A tyrosine, standing on a helix with a tryptophan one turn further along, marks the site examined here on an SMI1/KNR4 family protein from Mycobacteriaceae. Mutants of a 63-residue minibinder were compared against this site, each made from the best design so far. Nothing was measured in the laboratory, and all structures and effects on binding were computed.

Target sequence: MPVDSEPGLTDAEFDRLEQQFDFTFADDHRAYLAAGLPLGAGWPNWRSGGRALQKQLQLPVDGILYAVEWTEFWHDAWDSRPARMKDALRSAKYHLARAPKLLPVFSHHYLPSRESHQPVLSVVRTDVSVVGVDLADYLERDASSPVAATCMIEFWSSLIS

Starting binder sequence: NDYEGKNPFEIILDKWEKILKLARKLRSLSDSGASEEAIAKAARKIAVVEQELADMNLKKMFQ

Predicted complex (target, then binder):
């Protein structure tokens, strides 16, 4: 996808981000961002994104927590839902802290931390779908429609309908 | 200043953050035994922002 861009991220910039946000870029995601930094609406600005980047990073977990509180969402694999809301939110936060971290690729489309060649997920609260079989496939597509693909990303795959 | 010059995606992020803040306020009102009228008003504010998000339709924006 041709977009306005800056030079790709340096190793020092990757190190800073990984330390700051406590995740590891998958090798293919890192290679993409090292080759060029796409900019514009929806593109995470890994160099100077500030508050907007922080919000984009937090969206998947914040969306689940919102659903726990306001739509009675409770994941089947979690321990029994505690009766008090404060305890339910604490338990949900504990489980979500153990789920793979999701890093934004574009807009509401995410890749998991660490492992290469993973599906790109569309994540809006509890509505999760695969929109690319991997990053390369995602970047070649014209539309963000769901695709038929196997997804084995812990926790997040269980939300795919 | 936070609202001027923002692209449509940044506006969506701000609305998501606003919903989270309003939801926290609603819970605080409920826990403190606030009137039904105060609770209903807070809930209506959340509904307005939810409708604004739905109207922006994130999927359409990035077709």
């Amino acid at each position: 996808m041709p977009v306005d861009s800056e030079p790709g991220l340096t190793d020092a910039e990757f190190d800073r981000l990984e330390q700051q946000f406590d995740f590891t870029f998958a090798d293919d995601h890192r290679a993409y961002l090292a080759a060029g930094l796409p900019l514009g609406a929806g593109w995470p600005n890994w160099r100077s994104g500030g508050r907007a980047l922080q919000k984009q990073l937090q969206l998947p977990v914040d969306g689940i927590l919102y659903a726990v509180e306001w739509t009675e969402f409770w994941h089947d694999a979690w321990d029994s839902r505690p009766a008090r809301m404060k305890d339910a939110l604490r338990s949900a936060k504990y489980h979500l802290a153990r789920a793979p971290k999701l890093l934004p690729v574009f807009s509401h489309h995410y890749l998991p931390s660490r492992e290469s060649h993973q599906p790109v997920l569309s994540v809006v609260r509890t509505d999760v779908s695969v929109v690319g079989v991997d990053l390369a496939d995602y970047l070649e597509r014209d539309a963000s429609s769901p695709v038929a693909a196997t997804c084995m990303i812990e926790f997040w795959s269980s939300l795919i309908s | 200043n936070d609202y001027e010059g923002k692209n449509p995606f940044e506006i969506i992020l701000d609305k998501w953050e606003k919903i989270l803040k309003l939801a926290r306020k609603l819970r605080s009102l409920s826990d403190s035994g606030a009137s039904e009228e105060a609770i209903a008003k807070a809930a209506r504010k959340i509904a307005v922002v939810e409708q604004e998000l739905a109207d922006m339709n994130l999927k359409k924006m990035f077709q």

In the starting design, the binder's first helix ran from F9, beside the target's G42 and S107, past its K55 and Y66 to its W70. The second helix reached the target's Y66 and R125 through E50, and the closing loop laid L58 and F62 against the target's loops.

The D2->W substitution, near the binder's amino terminus, weakened predicted binding. The aspartate lay in a loop with no lasting hold on the target, and the mutant could not be placed reliably, so the contacts did not explain the loss.

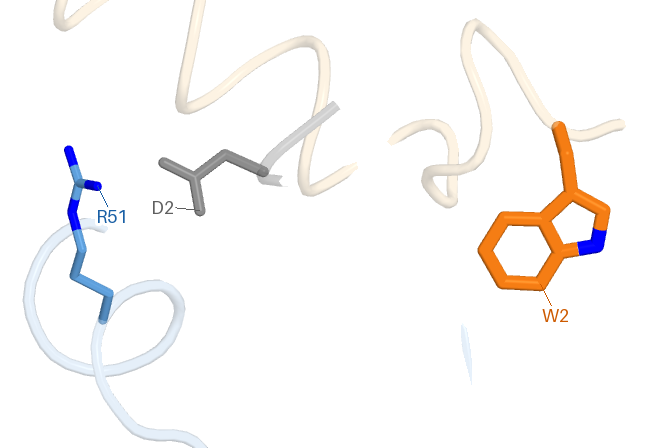
D2->W overlaid on the earlier pose near the target's R51, with the old side chain gray, the new one orange and the target residue blue. Dashes in these pictures mark polar contacts in a single prediction; the discussion ignores those that don't recur across predictions.

Predicted binding was also weaker with F62->W in the closing loop. The phenylalanine had rested against the target's A41, F106 and S107, whereas no dependable arrangement emerged for the tryptophan. Its larger ring system may have been too bulky for the space between these target loops.

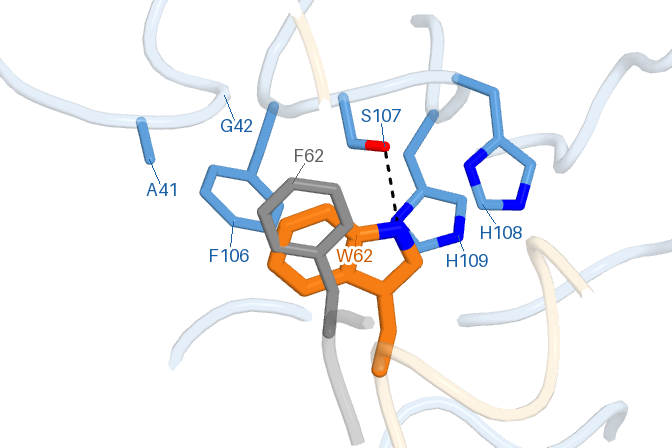
F62->W among the target's A41, G42, F106, S107, H108 and H109.

With E17->D in the first helix, the binder was predicted to bind more weakly. E17 had formed salt bridges with the target's R51 and K55 and had packed against the latter. Aspartate keeps the charge but is one methylene shorter, so reduced reach may have mattered in this design, although the mutant's position was too uncertain to confirm it.

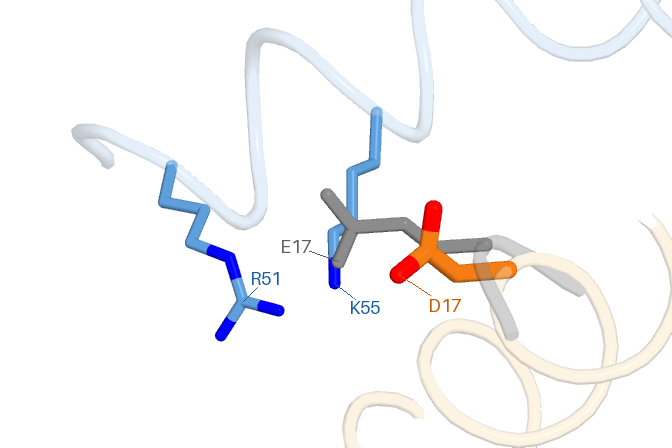
E17->D beside the target's R51 and K55.

Combining W16->A with F62->V made predicted binding far weaker. W16, in the first helix, had lain against the target's L59 and R125, and F62 against its A41, F106 and S107. The mutant yielded no trustworthy complex. Exchanging both aromatic rings for small side chains probably removed much buried surface, but the cost could not be divided between them.

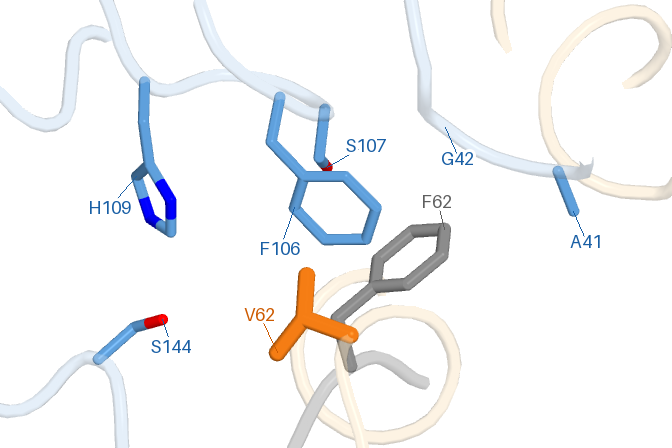
F62->V with the target's A41, G42, F106 and S107.

The mutant carrying F9->H and I46->F likewise showed much weaker predicted binding. F9 had nestled against the target's G42, Q56 and S107, while I46, in the second helix, only grazed its Y66. A more polar ring at position 9 or crowding at position 46 could have been responsible, and without a reliable structure neither could be singled out.

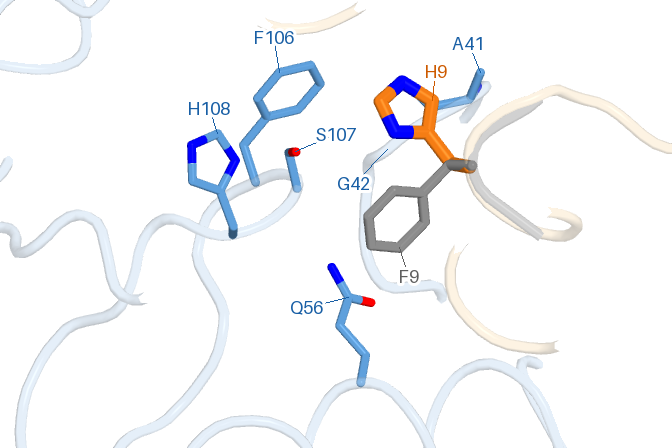
F9->H superimposed on the earlier pose, with target residues including G42, Q56 and S107.

The I19->L substitution in the first helix strengthened predicted binding. Both isomers packed against the target's Y66, but new contacts appeared elsewhere: the binder's R27, I46 and E50 now packed against the target's L89, W70 and Y66, respectively. Leucine lacks the β-branch of isoleucine and is more readily accommodated in a helix, which may have helped both helices settle around these aromatic residues. This mutant became the best design so far.

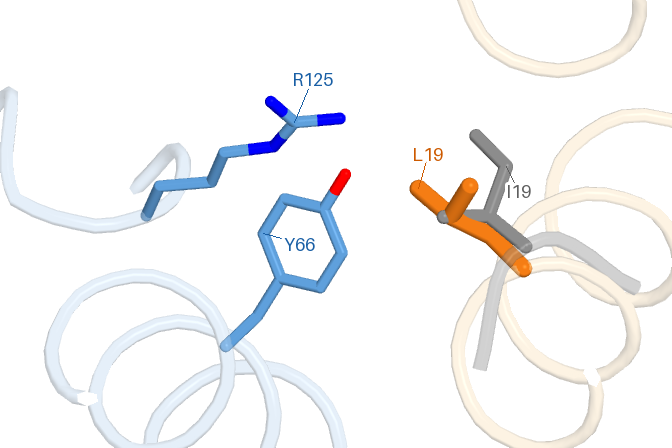
I19->L next to the target's Y66 and R125.

On that background, W16->L left predicted binding far weaker. The tryptophan had packed against the target's L59, and the leucine mutant had no well-defined placement. Because this substitution was made alone, it showed that position 16 mattered in its own right. Leucine is hydrophobic and favors helices, so what was missing was probably the size and flat face of the indole.

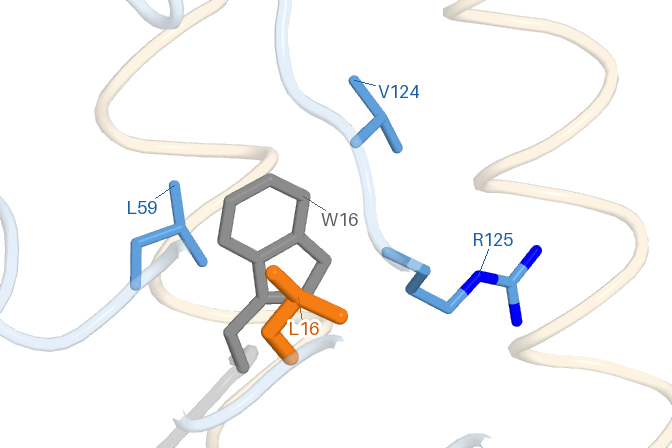
W16->L with the target's L59, V124 and R125.

Weaker binding was predicted for L58->F in the closing loop. Leucine had leaned on the target's H108, and phenylalanine kept that contact while also reaching its V124. However, the binder's F62 lost touch with the target's A41, suggesting that the larger ring gained its contact by disturbing the rest of the loop.

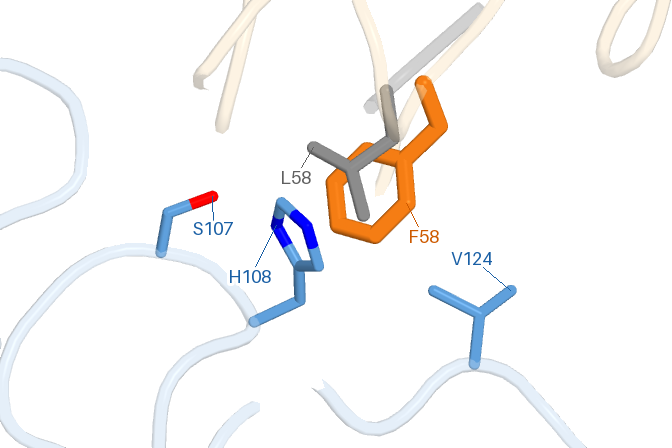
L58->F beside the target's S107, H108 and V124.

When E50->Q was paired with F62->G, predicted binding weakened sharply. E50 had packed against and hydrogen-bonded to the target's Y66 and formed a salt bridge with its R125, while F62 had covered its A41, G42, F106 and S107. Glutamine lacks the charge for that bridge, and glycine removes the ring and loosens the backbone. Either could have contributed, and the modelled complex was too uncertain to distinguish them.

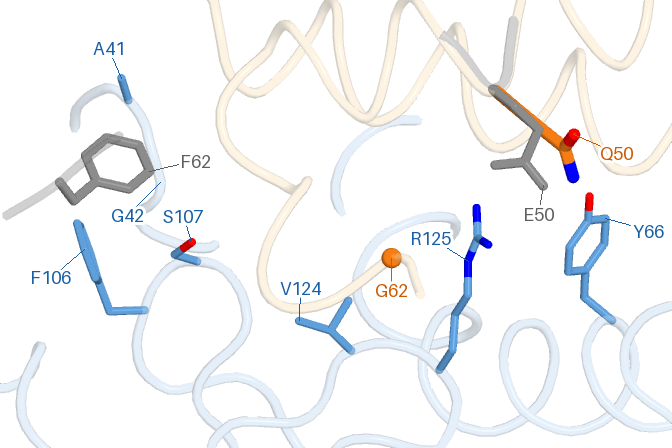
F62->G and E50->Q laid onto the earlier pose, with the target's A41, Y66, F106 and R125 among the residues drawn.

Together, E17->D and K59->L gave weaker predicted binding. E17 had paired with the target's R51 and K55, and K59, in the closing loop, had lain along its V124 and formed a salt bridge with its D127. No convincing placement was found for the mutant. Leucine cannot pair with an aspartate, but E17->D had already been unfavorable alone, so the loss could not be assigned to position 59.

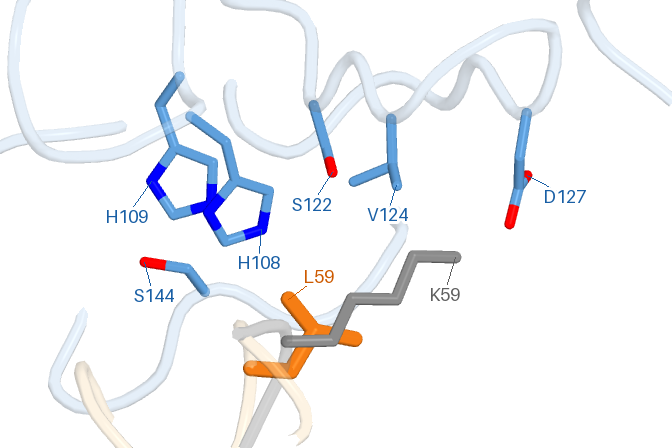
K59->L near the target's H108, S122, V124 and D127.

With L58->I, predicted binding became far stronger. Isoleucine packed against the target's H108 just as leucine had, while the binder's R27 and I46 lost their contacts with the target's L89 and W70, respectively. The contacts therefore did not account for the gain. One possibility, consistent with the phenylalanine result, was that a compact β-branched side chain held this loop in a better-fitting shape. The substitution was carried forward alongside L19.

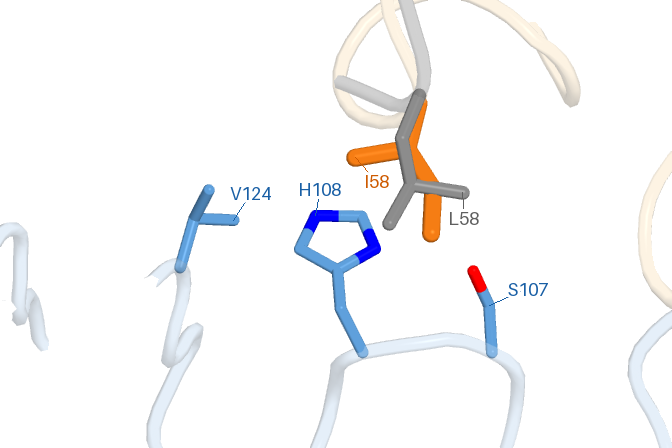
L58->I with the target's S107, H108 and V124.

The L26->G substitution in the first helix left predicted binding about the same. L26 had rested on the target's W70, and glycine made no persistent contact, but the binder's I46 came back against that ring. This may have compensated for the missing leucine. The substitution was not retained.

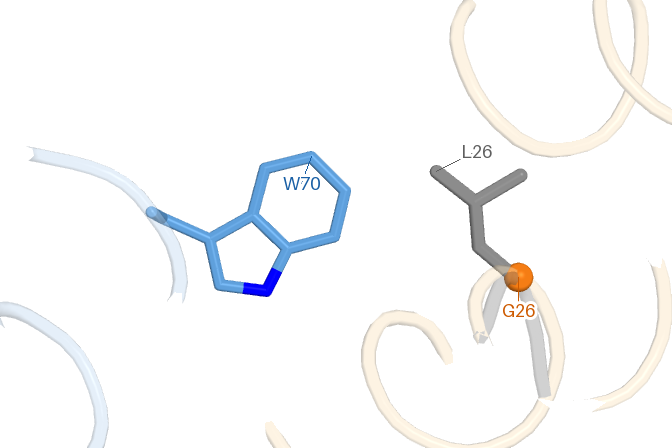
L26->G opposite the target's W70.

Far weaker binding was predicted for the combination of L26->P and E50->W. The original residues had engaged the target's W70 and its Y66 and R125, respectively, and the mutant could not be positioned with any certainty. Since glycine had been tolerated at position 26, loss of the leucine side chain alone was an unlikely cause. Proline may have distorted the first helix, tryptophan may have put bulk where a charged partner for the target's R125 had been, or both.

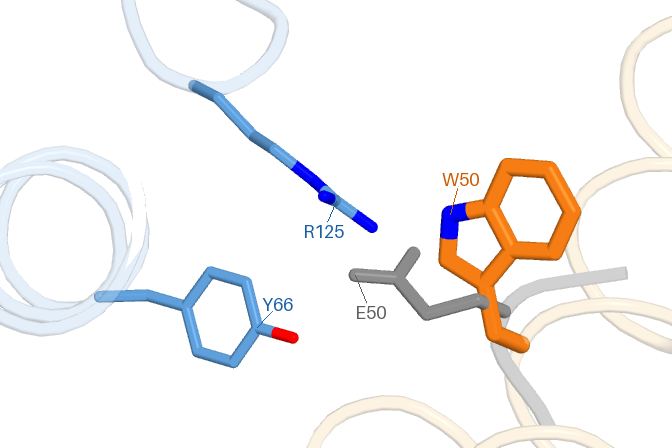
E50->W overlaid on the earlier pose beside the target's Y66 and R125.

The I12->Y mutant was predicted to bind more strongly. I12, in the first helix, had made no consistent contact, and even tyrosine only brushed the target's L59 and V124. Elsewhere, the binder's I46 regained the target's W70, and I58 extended its packing to the target's V124. The longer side chain may have filled out the edge of the interface and helped seat the binder as a whole. Y12 joined L19 and I58 in the best design so far.

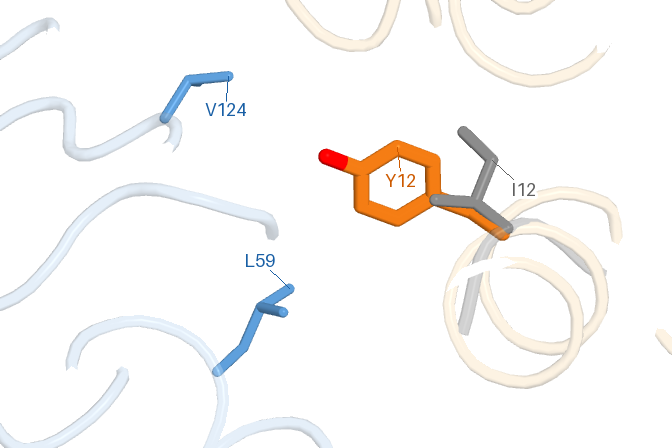
I12->Y near the target's L59 and V124.

Predicted binding was essentially unchanged by L19->M. Methionine lay against the target's Y66 as leucine had, although the binder's A23 lost its contact with that ring. Neither side chain is β-branched, which fitted the idea that this helical position preferred a hydrophobic residue without bulk close to the backbone. Leucine was kept.

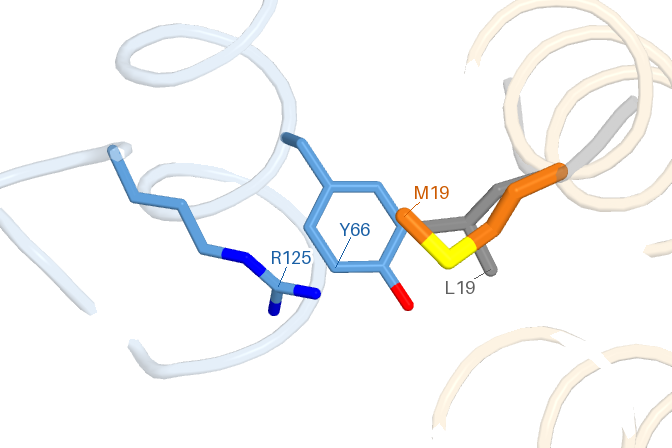
L19->M alongside the target's Y66 and R125.

Introducing S30->I with I46->V produced stronger predicted binding. Serine, late in the first helix, had no stable contact, whereas isoleucine packed against the target's W70, as the binder's R27 now did too. Position 46 gave up its own contact with that tryptophan, and the valine merely skimmed the target's Y66. Better nonpolar cover of the indole by the first helix was a plausible explanation, but neither substitution was tested alone. Both were carried forward.

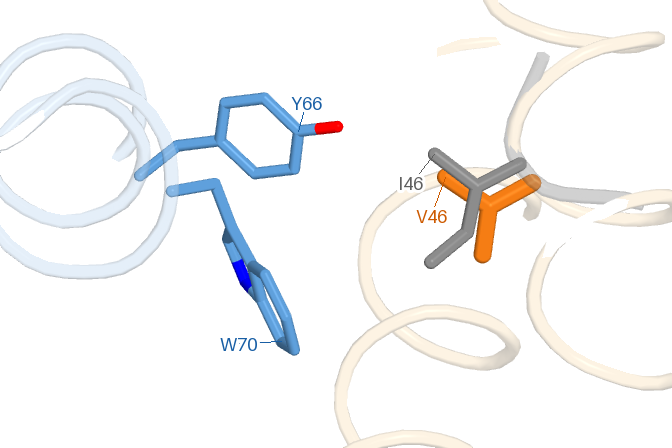
I46->V with the target's Y66 and W70.

The pairing of E17->D with K59->Q made little difference to predicted binding. D17 still packed against the target's K55 but lost the salt bridges to it and to R51. Q59 exchanged the lysine's contacts with the target's V124 and D127 for a hydrogen bond to its H108. E17->D had appeared in less favorable mutants earlier, so either the new hydrogen bond offset it or the remodelled interface depended less on those charges. Neither substitution was adopted.

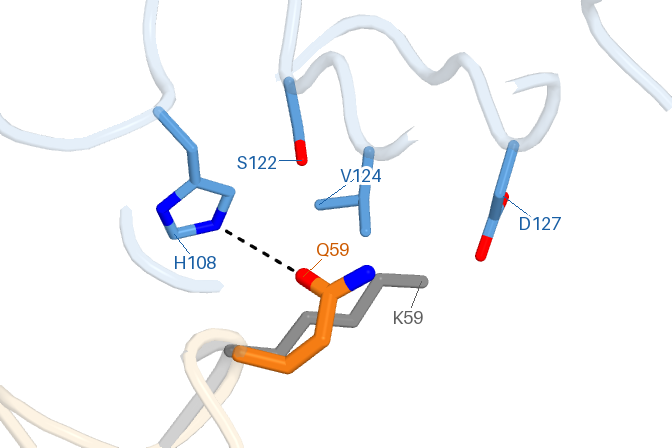
K59->Q among the target's H108, S122, V124 and D127.

The best design overall thus carried I12->Y, I19->L, S30->I, I46->V and L58->I. Its predicted binding was far stronger than that of the starting design, and its interface was modelled with confidence.

Final binder sequence: NDYEGKNPFEIYLDKWEKLLKLARKLRSLIDSGASEEAIAKAARKVAVVEQELADMNIKKMFQ

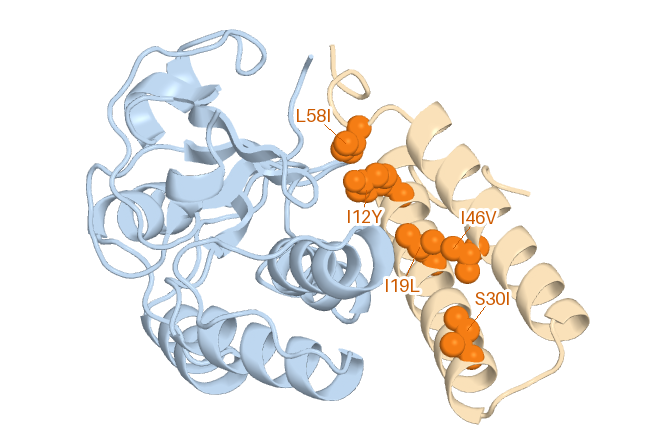
The whole final complex, with the target pale blue, the binder pale orange and the side chains that differ from the start as orange spheres.

Taken together, the predictions favored a binder that covered the target's helical face with closely fitted nonpolar side chains. This meant a large aromatic at binder position 16, where tryptophan finally met the target's L59, G63, Y66 and R125, and leucine or methionine at 19 against the target's Y66. Tyrosine was preferred at 12, and isoleucine at 30, over the target's W70, was favored in combination with valine at 46, whereas the leucine at 26 had been dispensable when replaced by glycine. Against the target's loops, the preferred residues were isoleucine at 58, on H108 and V124, and phenylalanine at 62, on A41, G42, F106 and S107.

Around this core, the favored design kept F9 and placed E17, E50 and K59 opposite complementary target charges, namely R51 and K55, R125, and D127. The evidence for F9 and E50 came only from double mutants, and the salt bridges at 17 and 59 could be given up together in the final background. The predictions argued against shrinking W16, putting larger rings at 58 or 62, introducing tryptophan at 2, and combining a proline in the first helix with a bulky replacement for E50. At positions 19 and 58, even the choice between leucine and isoleucine mattered, with leucine favored in the helix and isoleucine in the loop.